Mutating a minibinder against LptC

The target is the bacterial LPS export ABC transporter periplasmic protein LptC.

Target sequence: MRAKAIKKRYITLWMVLLLALLGWWMQRQEGQGPIQPQAQQTPVSDYSLADFVITAMDDQGVPKHRLRGQSMVHYADTDYAELVQPQLEVYAEQSEPPVTLDAPLARVYQGGESVLLEGDVLMLRPGTARQSAMQVQTRDLWLFTEREYAETGAEVTIRDGLGVTTAKGMTIDMQTGVVNLLASVRGEYVLD

Starting binder, 84 residues: MSKIKIYQISGNMALIVWENERTGKKIYAAIYVKANGQTEIIIARKPSQLDGMIKLLEKAKKENPEIDPSLFDKLIEKVKELKQ

The predicted pose of the binder on its target:
Amino acid sequence: MRAKAIKKRYITLWMVLLLALLGWWMQRQEGQGPIQPQAQQTPVSDYSLADFVITAMDDQGVPKHRLRGQSMVHYADTDYAELVQPQLEVYAEQSEPPVTLDAPLARVYQGGESVLLEGDVLMLRPGTARQSAMQVQTRDLWLFTEREYAETGAEVTIRDGLGVTTAKGMTIDMQTGVVNLLASVRGEYVLD
Amino acid sequence: MSKIKIYQISGNMALIVWENERTGKKIYAAIYVKANGQTEIIIARKPSQLDGMIKLLEKAKKENPEIDPSLFDKLIEKVKELKQ
């Protein structure tokens, strides 16, 4: 079957990006093939993208999120993508250093509505004049992008200027920065 | 159904517009490849962000002197045309 139509139509920025990048890479590699002004594309197969940085901004052109990765592979039939070594940077206002989230793998479902950071997840918030630095280690963190909400049921270790806190399970409201620890919360203070 | 328009500036630079036919919403991606081979992608999720995209592209022009600045100028001009 010769597919010339885009399948996963409307759900996510990732679908738009993947389709656009495939068309662009195909033009580069094939040279001067006929190019349709209405951007006729034939992408129905998997995509891959290597060594990329994606920047999303607010209405004033200030970066809010940047996503880096070694590679991305998209599977059109399931609206599913895998990102290798994703690093997400989340910018606060005030031009402070961003909060980063690193994982060995991200699985992107339903066009980006939910994202699983699979494996060992490291979140780093650099210190500022107002707040000490914080490190969060956990596993298998779910992100729900429209709600700006994250959760995990796995063990969590938080290290900050006050000491070390461990728990099982955590939620994060990414709009407010509020972190809730769900169970087995234990803390050790570090006294100067 | 969604429509995709690709505005090719060079082999390493393009502007892409994705329009959802059901809602009329448009998503814009400005794409360029840096000298080190890394692909940079700037996304605007609504027309009000196109001014911000222009600002980021002006910054990218300054930060990437290895890229012919006229290519960034063409890309920025295309974004301005899409605003009005």

All structures and binding effects here are computed predictions, and none is an experimental finding.

Q: The first mutant pairs V33S with E40I. The binder's Val33 has no steady contact, while Glu40 rests on the target's Val53 and forms a salt bridge with its Arg66. Is this affinity-enhancing, affinity-reducing or neutral?

A: Predicted to be affinity-reducing, so the starting design remains the current lead. Ser33 hydrogen-bonds to the target's Gln29, and the binder shifts toward new hydrophobic contacts. Ile40 keeps Val53 but cannot form a salt bridge, a loss that may outweigh those gains.

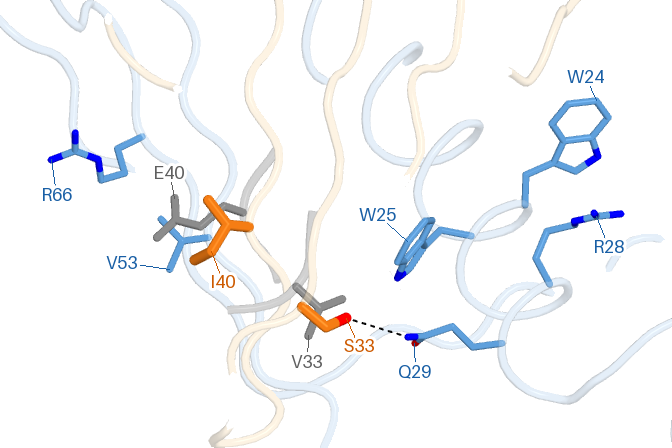
E40I and V33S near target Gln29, Val53 and Arg66, with old side chains gray, new ones orange and target residues blue. Only one of the repeated predictions is pictured each time, with dashes for its possible hydrogen bonds; the description keeps to bonds found in a majority of the models.

Q: The binder's Ile42 grazes the target's Thr55 and Met57, and Lys46 forms a salt bridge with its Asp59. Would a mutant with I42R and K46R outcompete the current lead?

A: No, it is predicted to lose badly, with no reliable pose to inspect. K46R preserves the charge, so the long, charged arginine on the binding strand at 42 is the likelier culprit, though neither is tested alone.

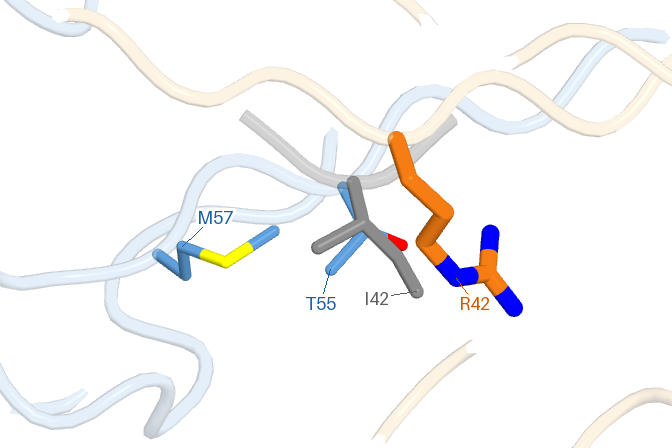
I42R beside target Thr55 and Met57.

Q: Suppose I4W and M13W were built in. The binder's Ile4 lies against the target's Leu19, and Met13 has no lasting contact. Would this beat the current lead?

A: Probably not; they are predicted to be even. Trp4 only brushes the target's Gly23 and Trp13 finds no partner, although in the shifted pose the binder's Gln38 and Thr39 reach the target's Phe52. Large rings seem to add little without a surface to cover.

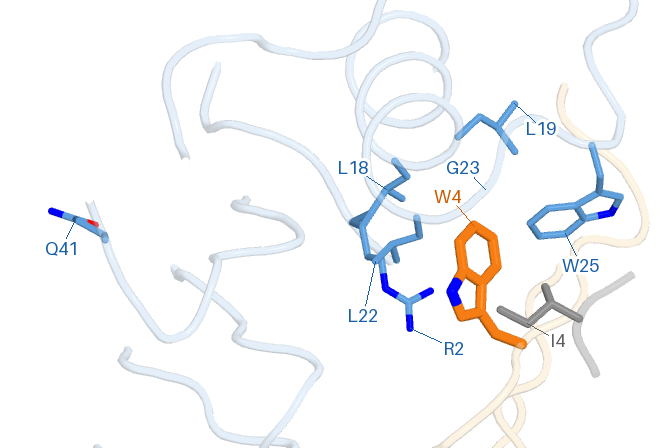
I4W with target residues including Leu19, Leu22 and Gly23.

Q: The binder's loop residue Gly11 makes no steady contact. Its Ile41 pairs backbones with the target's Val53 and Thr55 and packs against Ile54. Would G11D with I41T help or hurt?

A: Hurt, and heavily, in the prediction. The pose moves, but Thr41 keeps the same partners and Asp11 gains none, so the contacts alone do not explain it. A smaller, polar threonine may cover Ile54 less well, or the loop may need glycine's flexibility.

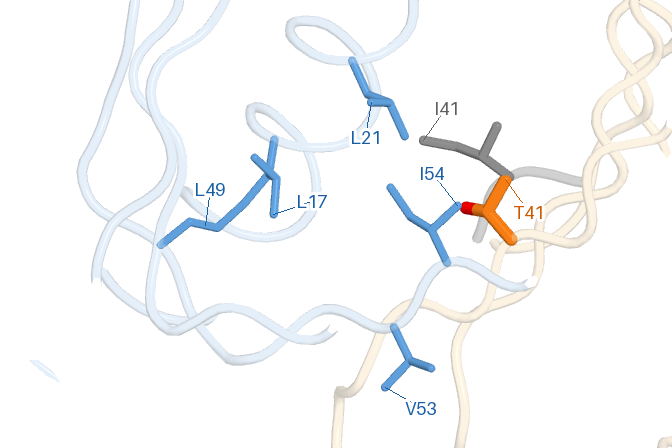
I41T with target Leu49, Val53 and Ile54.

Q: In the binder's helix, Ser48 hydrogen-bonds to the target's Asp59, and Gly52 lies just within reach of its Met57, Gln60 and Gly61. What would you expect from S48R with G52F?

A: Expect much weaker binding; the prediction finds no dependable pose. Two very small residues become bulky where the helix meets a target loop, so crowding is a plausible cause.

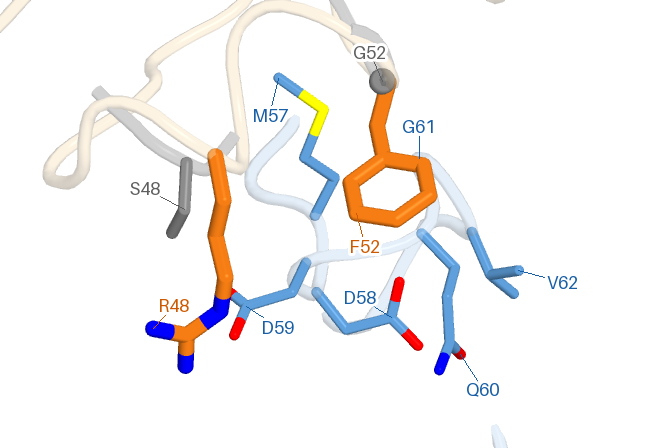
G52F and S48R overlaid on the earlier pose, beside target Met57 through Val62.

Q: Neither Met13 nor Ile31 of the binder touches the target consistently. How would you classify M13K with I31M?

A: Neutral for predicted affinity, and not carried forward. Met31 settles on the target's Trp25, which Lys13 skims. As the pose shifts, the binder's Thr39 gains the target's Leu49 and its Trp18 loses Leu19, so the changes may simply cancel.

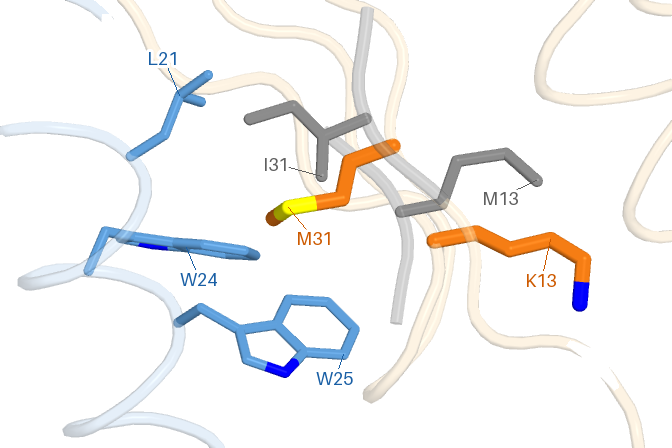
I31M and M13K near target Leu21, Trp24 and Trp25.

Q: The binder's Asn20, on a strand, and Arg45, in a loop, also lack steady contacts. Would a mutant with N20D and R45Q outcompete the current lead?

A: Yes, it is predicted to, and it becomes the current lead. Neither new residue holds the target steadily, and the pose shifts with the binder's Trp18 leaving the target's Leu19. The contacts do not account for the gain. Both replacements make the binder less positive, which might matter indirectly.

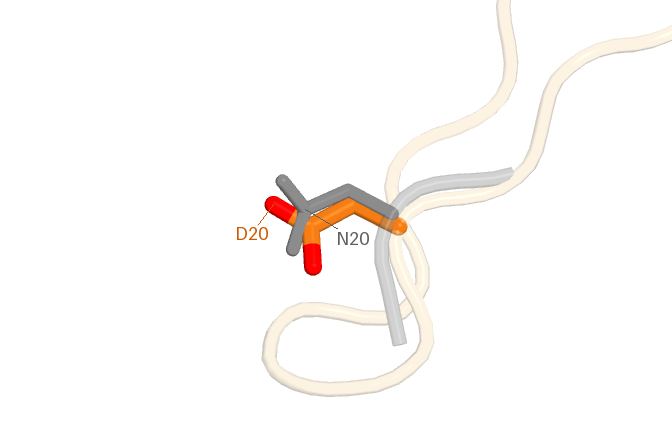
N20D, with the old binder overlaid on the new pose and no target residue near enough to draw.

Q: The binder's Ile4 now has no steady partner, and Gly52 lightly touches the target's Met57, Asp59, Gln60 and Gly61. If built, would a mutant with I4Q and G52L beat the current lead?

A: Probably not; it is predicted to fall far short. Gln4 grazes the target's Leu19 and Gly23. Leu52 presses on Asp59, Gln60 and Gly61, while the binder's Ser48 and Gln49 both lose Asp59. The added side chain probably displaces the helix from that loop.

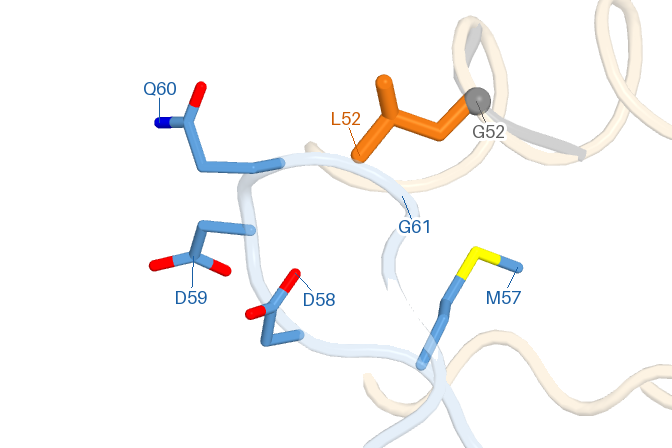
G52L beside target Met57 through Gly61, with the old binder overlaid on the new pose.

Q: The binder's Tyr7 has no steady contact, and Glu40 now only packs against the target's Val53. Would Y7H with E40P help or hurt?

A: Hurt severely, by the prediction, which yields no trustworthy pose. Proline lacks a backbone NH and fits poorly within a strand. At 40 it probably distorts the stretch that pairs with the target, though Y7H may contribute.

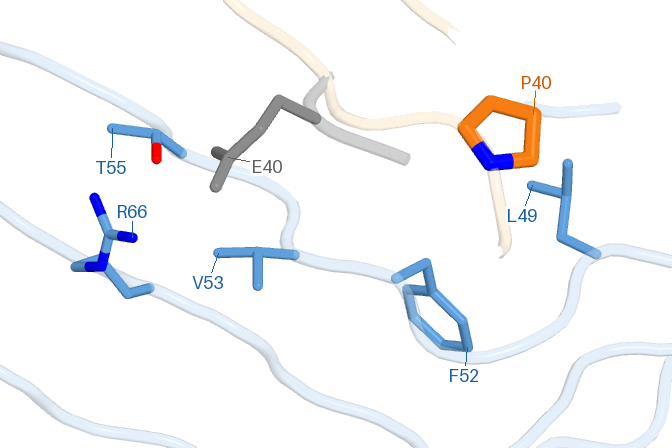
E40P overlaid on the earlier pose, near target Val53, Thr55 and Arg66.

Q: The binder's Met1 makes no steady contact. Its Thr39 rests on the target's Leu49 and shares backbone hydrogen bonds with Asp51 and Val53. What would you expect from M1A with T39E?

A: Expect weaker predicted binding. Glu39 keeps the backbone bonds, trades Leu49 for Phe52 and forms a salt bridge with the target's Arg28. The binder shifts, gaining contacts through its Ile6 and Ala14 but losing the bond from its Ser48 to the target's Asp59. The new salt bridge may come at the cost of a better position.

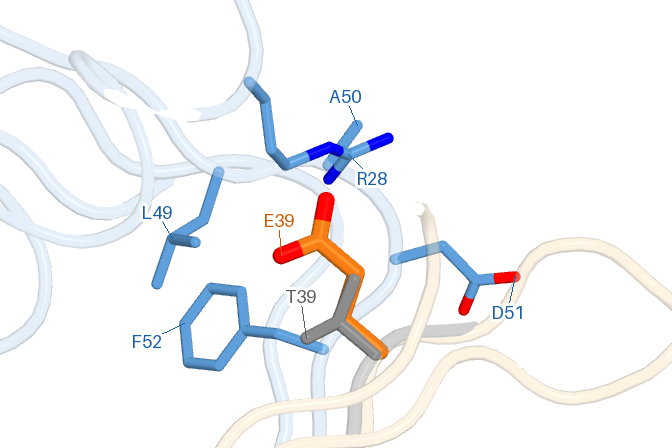
T39E near target Arg28, Leu49 and Phe52, with the old binder overlaid on the new pose.

Q: The binder's Ile4 still lacks a partner, and Lys46 now only skims the target's Asp59. Is I4V with K46Q affinity-enhancing, affinity-reducing or neutral?

A: Neutral in the prediction, so the current lead stands. Despite a change of pose, Val4 has no steady contact and Gln46 skims Asp59 as lysine did. A positive charge at 46 appears dispensable in this design.

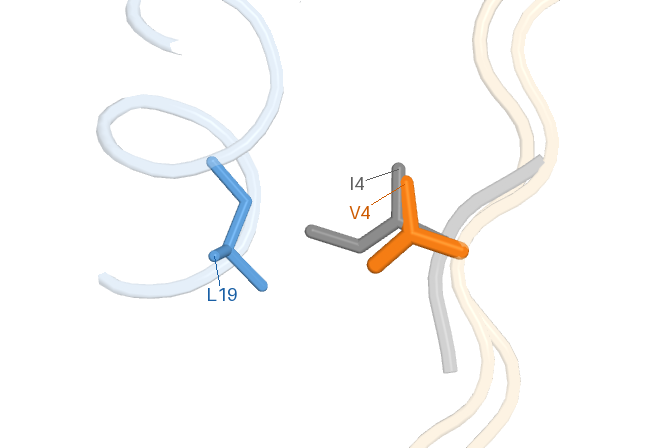
I4V near target Leu19, with the old binder overlaid on the new pose.

Q: Ala14 and Ile27 sit on neighboring binder strands, neither in steady contact with the target. Would a mutant with A14E and I27V outcompete the current lead?

A: Plausibly not; their predicted binding is evenly matched, and neither replacement is kept. Glu14 finds no partner, while Val27 meets the target's Met26 in a shifted pose. That small hydrophobic contact seems too little to matter.

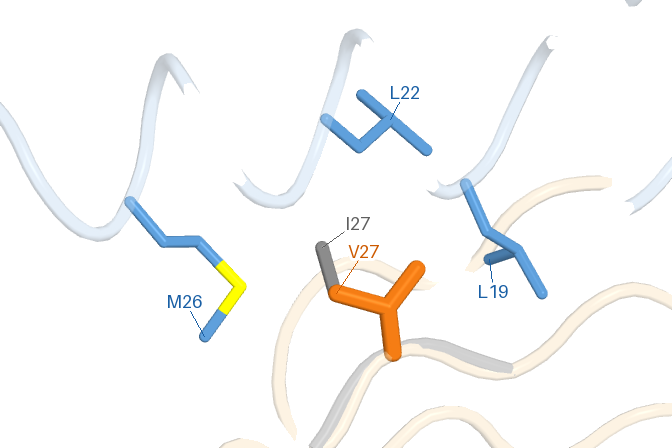
I27V near target Leu19, Leu22 and Met26, with the old binder overlaid on the new pose.

Q: The binder's loop residue Arg22 has no steady contact, and Thr39 has its backbone pairing and its contact with the target's Leu49. If built, would a mutant with R22E and T39K beat the current lead?

A: Most likely yes, by the prediction, and it becomes the current lead. Lys39 retains those contacts, adds packing on the target's Met26 and Phe52, and hydrogen-bonds to the backbone of Ala50. Lysine's long carbon chain suits hydrophobic neighbors, and its tip can donate a hydrogen bond. Glu22 has no steady partner, though its charge could play a part.

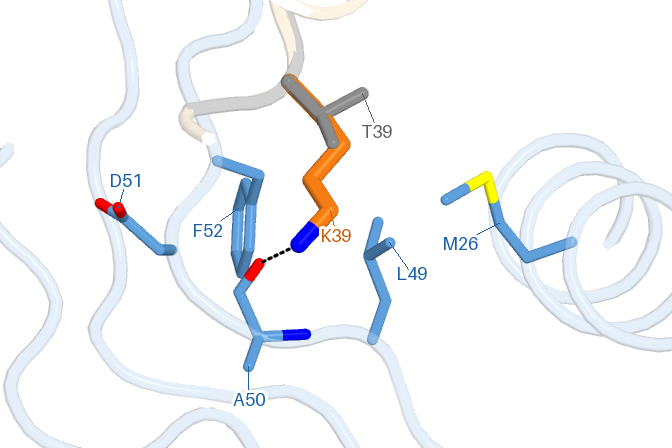
T39K with target Met26, Leu49, Ala50 and Phe52, the old binder overlaid on the new pose.

Q: The binder's Glu22 has no steady contact, while Lys39 reaches the target's Met26, Leu49, Ala50 and Phe52. Would E22A with K39A help or hurt?

A: Hurt, according to the prediction. Ala39 keeps only the backbone bonds to the target's Asp51 and Val53, and Ala22 gains nothing. This supports a role for the lysine side chain, although both positions again change together.

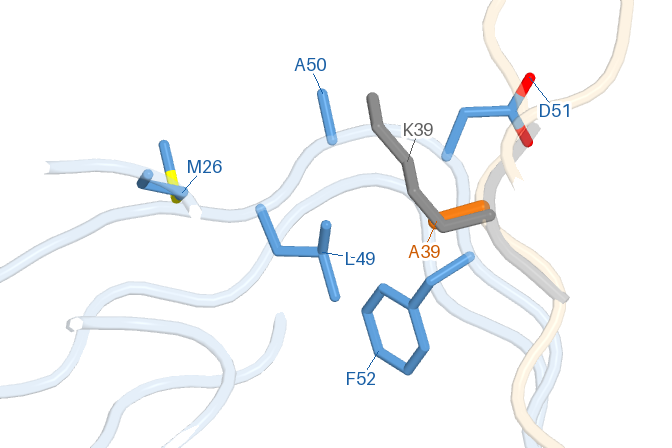
K39A with target Met26, Leu49, Ala50 and Phe52.

Q: In the current lead, Met13 brushes the target's Trp25 and Ala14 sits against it. What would you expect from M13W with A14L?

A: Expect weaker binding in the model. The pose shifts, and neither new residue holds Trp25. M13W was part of a neutral mutant earlier, so leucine may be too large for the close fit alanine now makes.

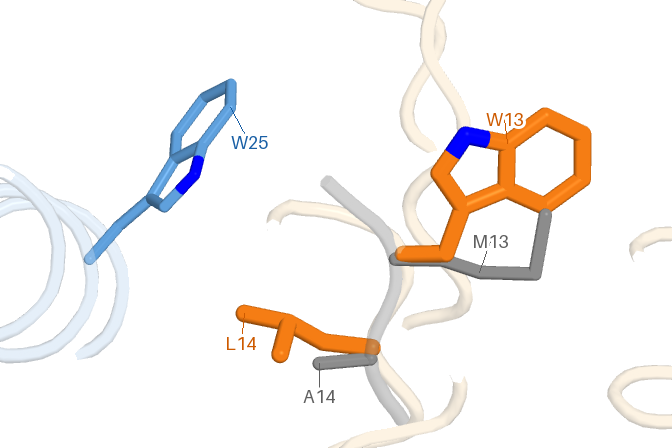
A14L and M13W beside target Trp25.

Q: The binder's Gln38 hydrogen-bonds to the target's Asp51 and packs on Asp51 and Val53. Its Gln49 bonds to the backbone of the target's Met57 and lies against Met57 and Asp59. How would you classify Q38Y with Q49N?

A: Predicted to be strongly affinity-reducing. Tyr38 still touches Asp51 but loses the hydrogen bond and Val53. The shorter Asn49 bonds to the backbone of Asp58 instead, and packs on Met57 and Gly61. Polar contacts at both ends of the paired strands change, and either change could be costly.

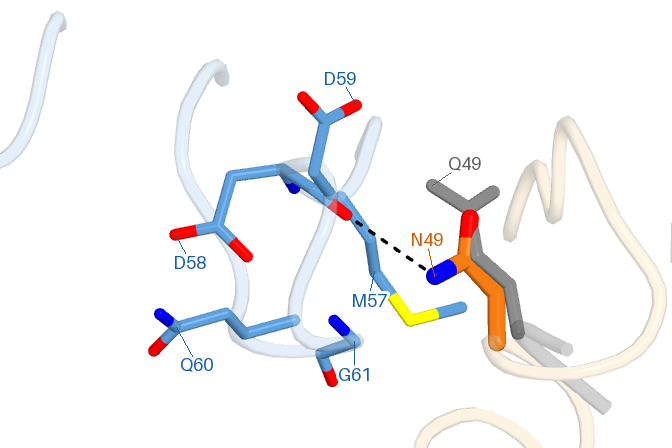
Q49N beside target Met57 through Gly61.

Q: The binder's Ile31 now nestles against the target's Leu22 and Trp25, and Lys46 grazes its Asp59. Would a mutant with I31E and K46W outcompete the current lead?

A: No, it is predicted to lose by a wide margin. Glu31 loses both partners, and Trp46 meets the target's Lys8. In the altered pose, the binder's Trp18 leaves the target's Leu17, and its Lys39 loses Ala50 and Phe52. Methionine was tolerated at 31, so a charge facing this hydrophobic patch is a likely problem.

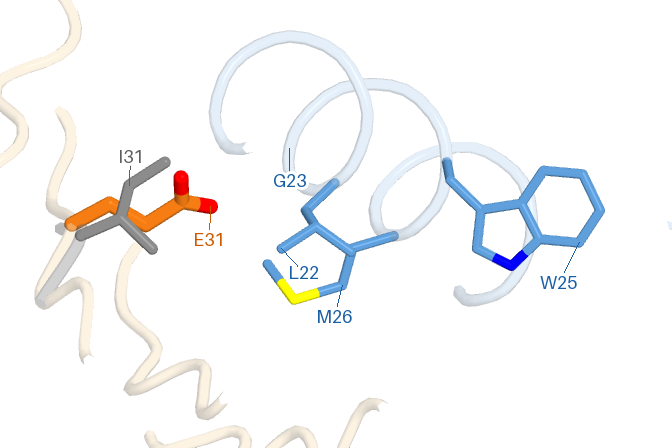
I31E near target Leu22, Trp25 and Met26.

Q: The binder's Ile43 packs among the target's Trp14, Leu18 and Ile54 and pairs backbones with Thr55. Its Gly52 skims the target's Met57 and Asp59 through Gly61. If built, would a mutant with I43Y and G52Y beat the current lead?

A: Probably not; it is predicted to fall well short. Tyr43 swaps Leu18 for Leu17 and Ala56, and Tyr52 leans on Gln60 and Gly61. The binder shifts, its Gln49 loses the bond to the target's Met57, and several contacts with the target's helix rearrange. Either ring could be too bulky, but every enlargement of Gly52 has come with a large predicted loss.

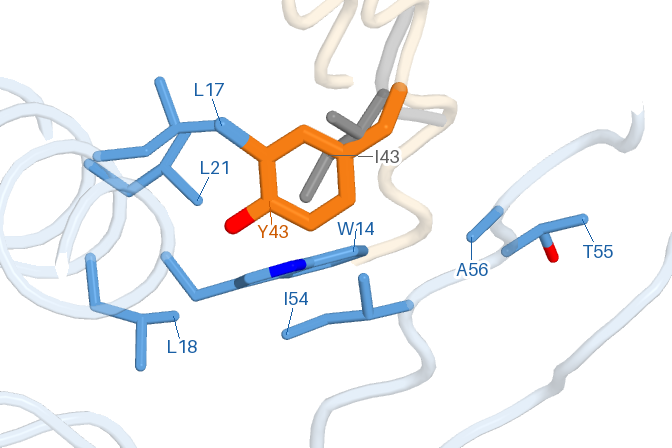
I43Y with target residues including Trp14, Leu17, Leu18 and Ile54.

Q: Which design is best overall?

A: The one carrying N20D, R22E, T39K and R45Q. It is predicted to bind far better than the starting design, with a confidently modelled interface.

Final sequence: MSKIKIYQISGNMALIVWEDEETGKKIYAAIYVKANGQKEIIIAQKPSQLDGMIKLLEKAKKENPEIDPSLFDKLIEKVKELKQ

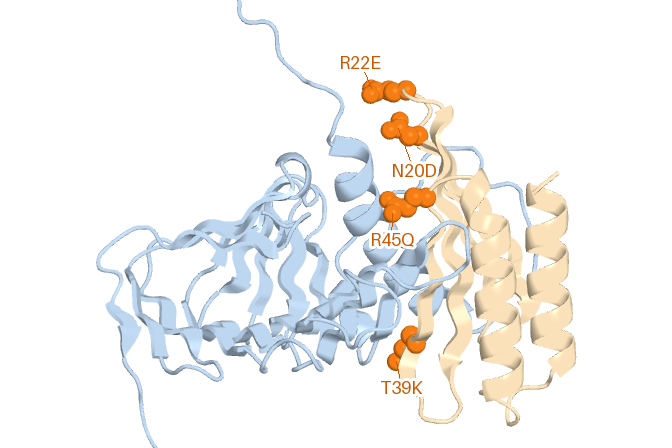
The final complex, with the target pale blue, the binder pale orange and side chains that differ from the start as orange spheres.

Q: What does this target want from a binder?

A: The predictions favor a binder strand, residues 38 to 43, paired through its backbone with the target's Asp51, Val53 and Thr55. Along it they favor glutamine at 38 to bond with Asp51, and lysine at 39 to reach Met26, Leu49, Ala50 and Phe52. Isoleucines at 41 and 43 cover the target's Ile54 and the helix residues Trp14, Leu18 and Leu22.

At the target's Met57 to Gly61 loop, they favor a close-fitting binder helix, with Ser48 and Gln49 supplying hydrogen bonds, glycine at 52 leaving room, and Met53 and Leu56 resting on the target's Met57. Facing the target's Trp25, they favor a small residue at binder position 14 and a hydrophobic one at 31, though contacts with this target helix vary between poses.

The predictions disfavor proline at 40, arginine at 42, threonine at 41, glutamate at 31 and bulk at 43, 48 or 52. Because replacements always came in pairs, each of these individual preferences is an inference.